The target is phage regulatory protein CII (CP76).

Target sequence: MKLFYDDEFDAITTAIGNSGKPFKDVAAFMFPDMKVESAYARLKACCNPSGDQRLTFGQVLRLMAFCESYDPLYHACDETLHARPDRKAPEDEAVKLMEAINNAADTMNRAMRAMEQLKARGGIRAVA

Starting minibinder sequence: GAAAEYRRVTRLIRSEMQIVLRAGRRLKALGLAGAPSLRRGRAKKRAVIAFMKEVFKPDNDEEGMQIIREAQ

This is the structural model for those sequences.
Amino acid sequence: MKLFYDDEFDAITTAIGNSGKPFKDVAAFMFPDMKVESAYARLKACCNPSGDQRLTFGQVLRLMAFCESYDPLYHACDETLHARPDRKAPEDEAVKLMEAINNAADTMNRAMRAMEQLKARGGIRAVA
Amino acid sequence: GAAAEYRRVTRLIRSEMQIVLRAGRRLKALGLAGAPSLRRGRAKKRAVIAFMKEVFKPDNDEEGMQIIREAQ
């Protein structure tokens, strides 16, 4: 990662360069419905500050994931006065997801008991 | 009234099931499915789905049945 990025185009091209992948391969990934020559030209145009073609935000997210380089994210953090984040550990993320599942299951179990109590006391059939 | 409380409880169950589905998909994407700490969560997800099938009979709640189908 760089200490400074000049603009989003610098950040995008730096991420592609750090990927270790040929530019054509990144272009083919980004525009899989196009011939490789057309995909190459399109990605080049999206990386040209003087042109009018741009990658969407979702495309930049896909580009970072494919390149395994997050320079556009760091640039956005710098421009918005946010700290550049560390990547989450997969194990820590899994623990948070497991906690969310466990909490939701516990809530559903309590709701199930409330439902059974409603049916027993009121004789109300399940209706929408 | 009891009908309003039933609708509130049903909405809560649906909301929590969506959390289980989203978290489950992200766990699969992490590729850690064989880890001991994750097996318990998958077992709990399966138990919740089995319960939802008992609560949301075909003639009870079509939206709930759609959630169950998506979870499988």

All structures here are computed, and every effect on binding is a prediction drawn from them rather than a measurement.

## Step 1: Position 23

A23->V, in the binder's first helix, is predicted to impair binding. Alanine rests against target L97 and I101, whereas with valine the complex cannot be modelled reliably. The site may be too tight for a branched side chain, and valine is also less suited to a helix. The starting design remains the current lead.

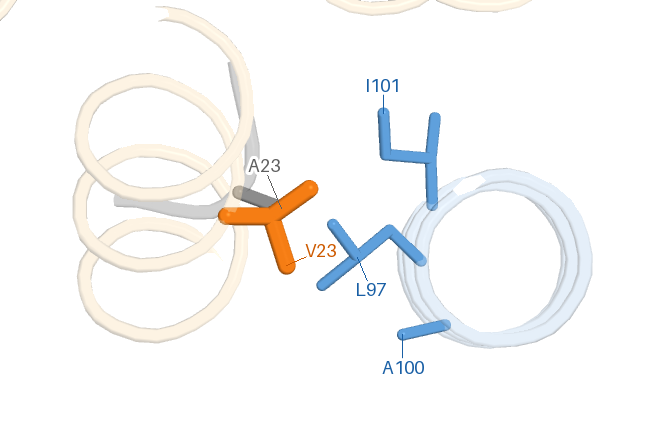
Binder A23->V beside target L97, A100 and I101, with the old side chain in gray, the new one in orange and target residues in blue. In every panel, a dashed line is a polar contact in that particular model; some don't hold up in repeat predictions, and the text doesn't count them.

## Step 2: Position 38

In the second helix, L38->M is expected to make little difference. Leucine only grazes target A94 and M98, and methionine only M98, which suggests a peripheral position. Some contacts elsewhere lapse, including a salt bridge from binder R26 to target E93. L38 stays.

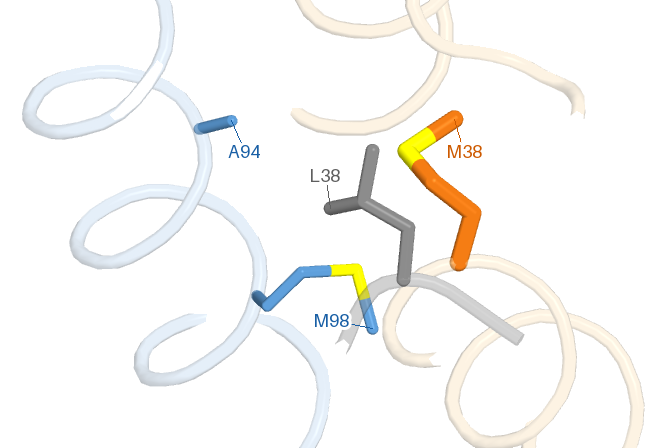
Binder L38->M with target A94 and M98.

## Step 3: Position 20

V20->L gives a predicted loss and is set aside. This first-helix valine lies just within reach of target I101 and A104. A longer side chain might seem able to close the gap, but the variant has no dependable placement on the target, perhaps because leucine needs more room than exists.

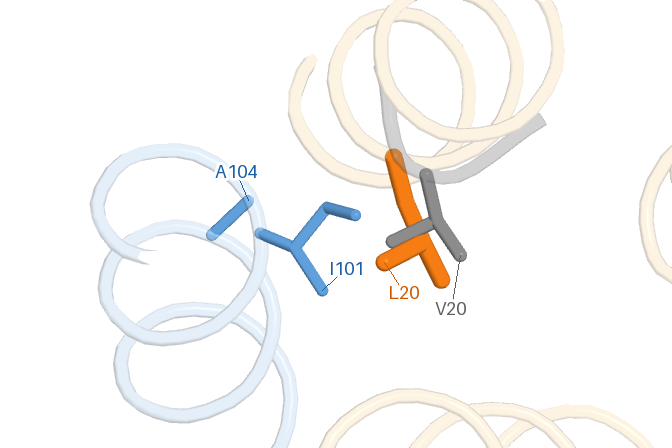
Binder V20->L with target I101 and A104.

## Step 4: Positions 30 and 52

The pair L30->W/M52->V is expected to hurt. In the current lead, L30 meets target E93 and A94 from the end of the first helix, and M52 meets target M108 from the second. The variant yields no trustworthy complex. Tryptophan may crowd its site or valine may fall short of its partner, but the effects cannot be separated, and neither replacement is kept.

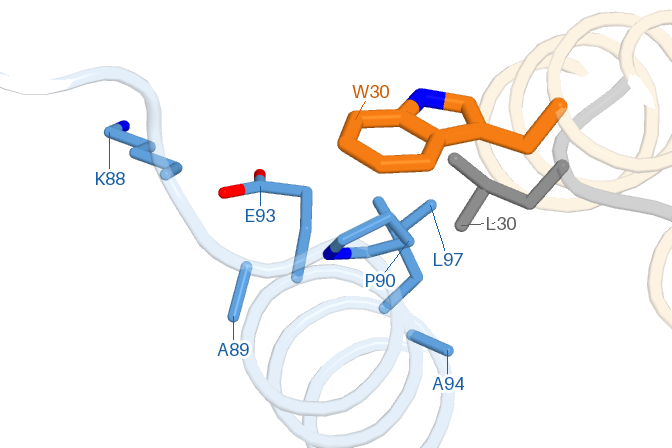
Binder L30->W with target residues including P90, E93, A94 and L97.

## Step 5: Positions 44 and 51

K44->W/F51->R, both in the second helix, brings a large predicted gain. K44 touches target N102 and A105 and forms a salt bridge with D106, while tryptophan gives up the bridge and lies against A105 and M108. At binder position 51, arginine preserves phenylalanine's contact with target M112 and adds a salt bridge to E116.

Arginine plausibly suits this spot because its hydrocarbon stem can cover methionine while its charged tip reaches glutamate. Binder V55 also gains contact with target M112 and K119. This step alone cannot divide the credit, and both replacements enter the current lead.

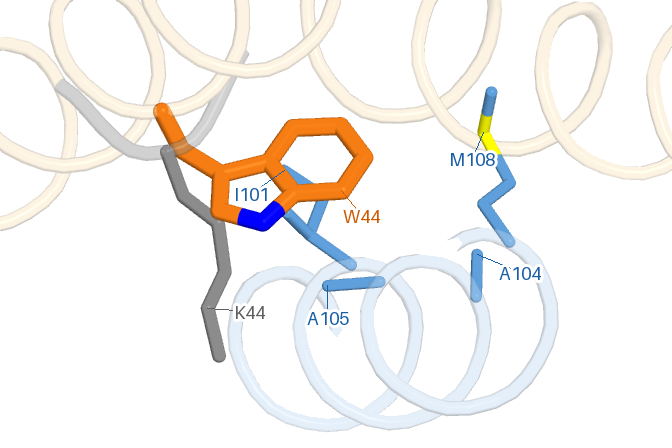
Binder K44->W, with the old binder laid onto the new pose, beside target I101, A104, A105 and M108.

## Step 6: Position 52

M52->F is predicted to impair binding severely. Both side chains contact target M112, but in the variant binder D59 and D61 lose their salt bridges to target K119, and binder V9 parts from target A114. A rigid ring in place of flexible methionine may shift this end of the interface. M52 is retained.

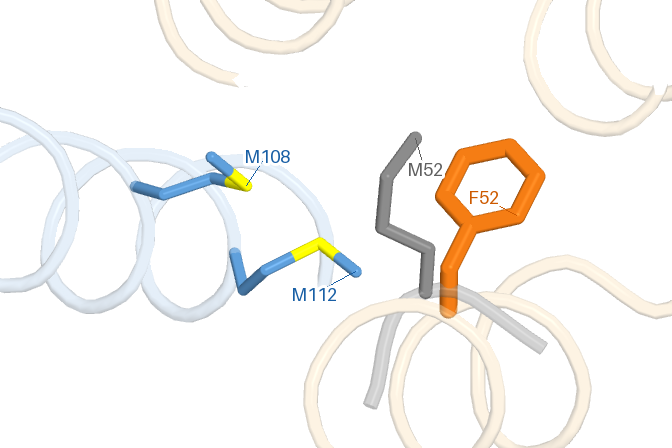
Binder M52->F with target M108 and M112.

## Step 7: Positions 12 and 27

A predicted loss follows from L12->F/L27->I, both in the first helix. F12 keeps leucine's partners, target T107 and A111, while I27 holds target L97 but lets go of A94. Binder E16 also separates from target A104. Isoleucine's branching near the backbone may fit less well, although the larger F12 could equally be responsible. The pair is dropped.

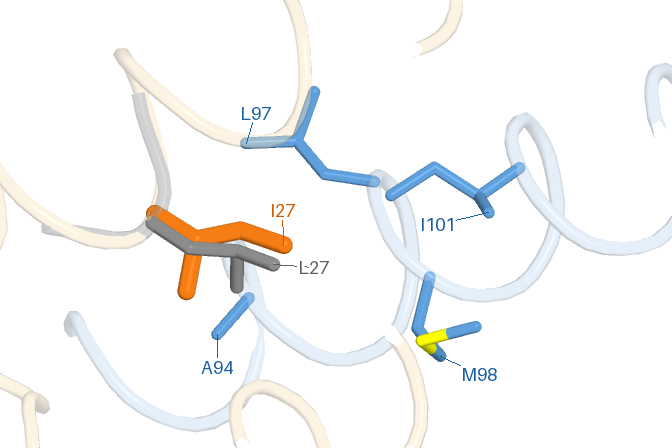
Binder L27->I with target A94, L97, M98 and I101.

## Step 8: Positions 37 and 51

S37->D/R51->T is expected to hurt and is not carried forward. Early in the second helix, aspartate touches target M98 as serine does, placing a charge beside a nonpolar side chain. Threonine still meets target M112, but the salt bridge to E116 is gone. That missing bridge is a likely cause, though the aspartate may contribute.

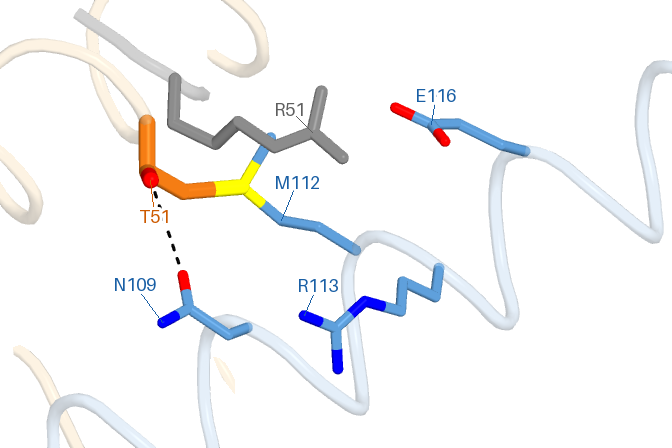
Binder R51->T with target N109, M112, R113 and E116.

## Step 9: Position 44

W44->K, which restores the starting residue, is predicted to improve binding and joins the current lead. Tryptophan contacts target A105 and M108, whereas lysine now lies along I101 and A105, without its earlier bridge to D106. Binder V20, L30 and A33 pick up target I101, A94 and P90 respectively, suggesting that a slimmer side chain lets that end settle closer.

The design now differs from the start only by F51->R, so the predicted gain in step 5 can be assigned to the arginine.

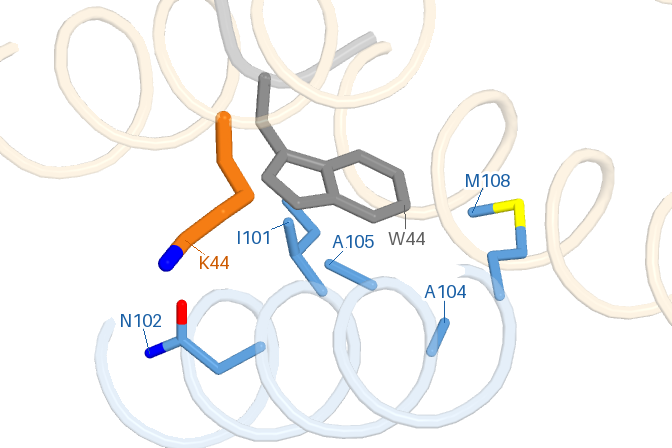
Binder W44->K with target I101, N102, A104, A105 and M108.

## Step 10: Position 26

The charge reversal R26->E, in the first helix, is expected to help and is kept. Both residues lean on target L97. The salt bridge that R26 makes with target E93 in the starting design is already absent, so the replacement does not cost it. No new contact appears, and binder I19 loses target A100, which leaves the predicted gain unexplained by the contacts.

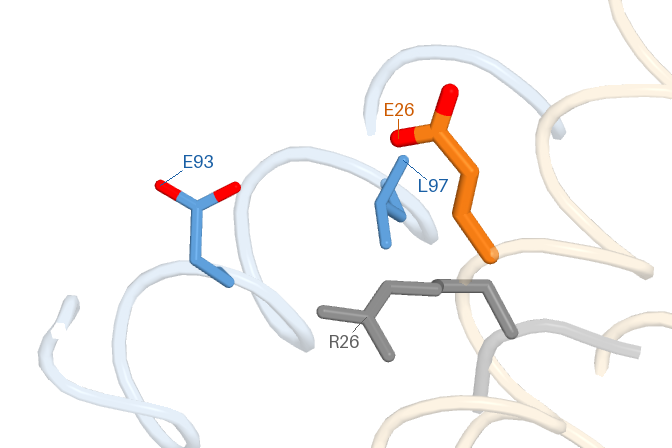
Binder R26->E with target E93 and L97.

## Step 11: Position 51

R51->K leaves predicted binding about the same. Lysine reproduces both the contact with target M112 and the salt bridge to E116, supporting the inference that a long, positively charged side chain is what matters here. The current lead keeps arginine.

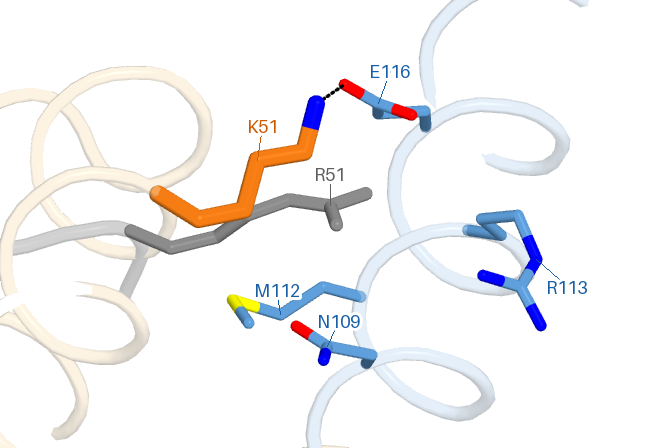
Binder R51->K with target N109, M112, R113 and E116.

## Step 12: Position 44

Neither a gain nor a loss is predicted for K44->Q. Glutamine exchanges lysine's contacts with target I101 and A105 for a hydrogen bond to N102. The two arrangements appear to be of similar worth, and K44 stays.

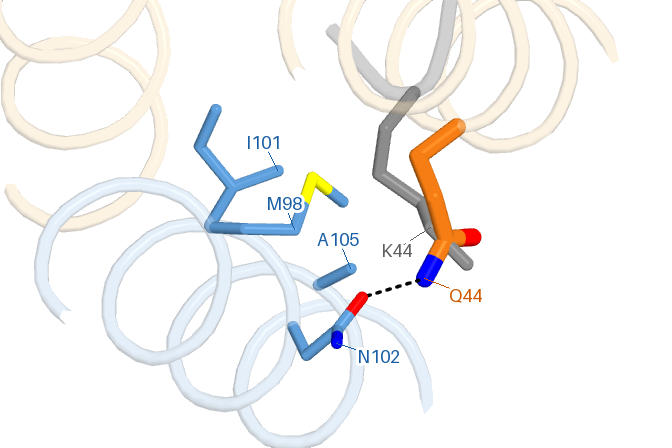
Binder K44->Q with target M98, I101, N102 and A105.

## Step 13: Position 6

Near the start of the first helix, Y6->M is expected to be neutral. Tyrosine touches target M115, and methionine reaches L118 and K119 as well. The wider reach may merely compensate for losing the ring's surface. The replacement is not adopted.

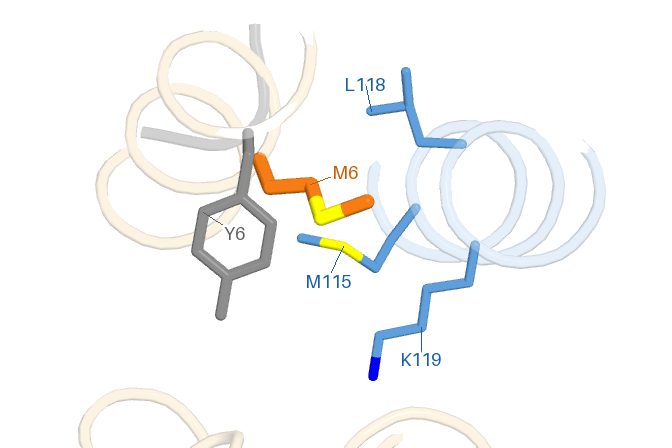
Binder Y6->M with target M115, L118 and K119.

## Step 14: Position 9

V9->F, a turn further along, has no clear predicted effect. Valine sits against target A111 and M115, and the ring extends this patch to A114 and L118. Meanwhile binder V55 loses target M115, and binder D61 its salt bridge to target K119. These changes may cancel, and V9 remains.

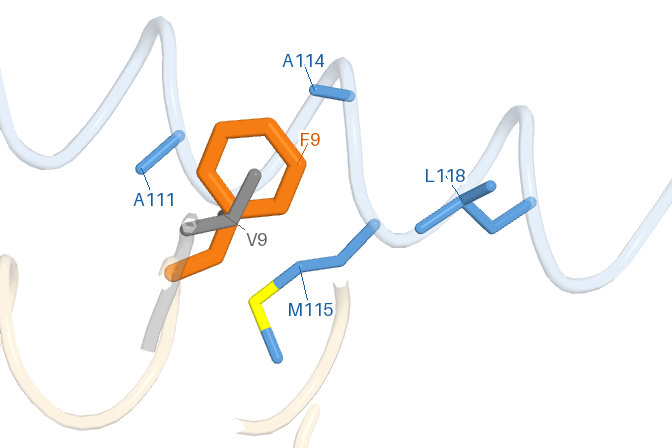
Binder V9->F with target A111, A114, M115 and L118.

## Step 15: Position 19

With I19->E, predicted binding is essentially unchanged. Either side chain touches target A104 from the first helix, so the position seems to tolerate a charge. Elsewhere, binder E26 comes close to the like-charged target E93, without an evident net penalty. Isoleucine is retained.

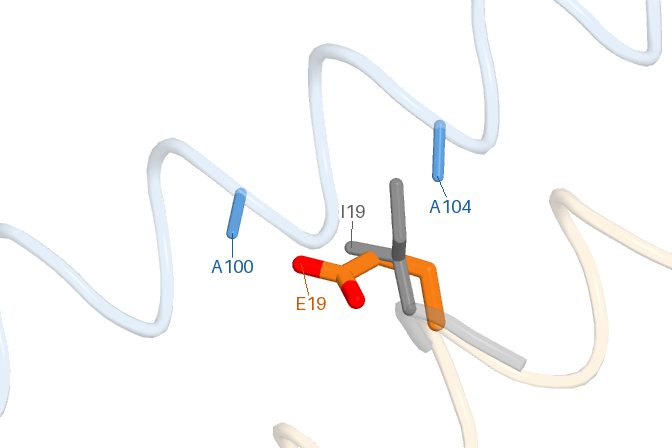
Binder I19->E with target A100 and A104.

## Step 16: Position 24

G24->Y, in the first helix, is expected neither to help nor to hurt. Despite its size, tyrosine only brushes target I101, as glycine does. Shifts elsewhere may offset each other: binder M52 gains target M108, for example, while binder I13 loses it. G24 stays.

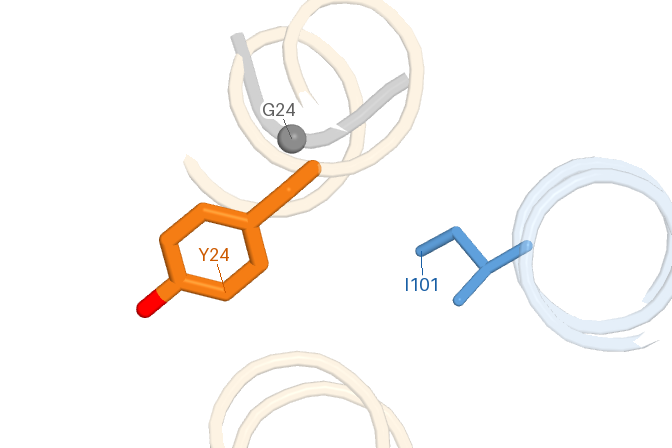
Binder G24->Y with target I101.

## The resulting design

The best design overall is that of step 10, carrying R26->E/F51->R. It shows a large predicted gain over the start, and its interface is modelled with confidence.

Final sequence: GAAAEYRRVTRLIRSEMQIVLRAGRELKALGLAGAPSLRRGRAKKRAVIARMKEVFKPDNDEEGMQIIREAQ

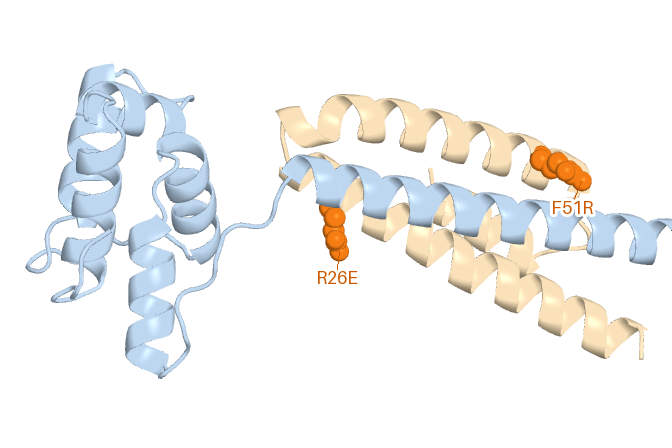
The whole final complex, with the target in pale blue, the binder in pale orange and the side chains that differ from the start as orange spheres.

## What this target wants from a binder

The predictions favor a largely nonpolar face running along the target helix from P90 to K119. At one end, binder A23, L27 and L30 together cover target A94, L97 and I101. In the middle, binder I13, E16, M17 and V48 surround target M108. At the other end, binder Y6, V9, M52, V55 and F56 cover target M112 and M115 between them.

The clearest preference is for arginine or lysine at binder position 51, lying across target M112 and pairing with E116. Binder D61 supplies another salt bridge, to target K119. Glutamate is favored over arginine at binder position 26, for no evident structural reason, and a slender polar residue, lysine or glutamine, suits position 44 better than tryptophan.

The predictions argue against added bulk at binder V20 and A23 and against phenylalanine at M52. Leucine is the safer choice at positions 12, 27 and 30, although the evidence there comes only from paired replacements. Positions 6, 9, 19, 24 and 38 accept the alternatives tried, but extra contact alone, as at 6 and 9, brings no predicted gain.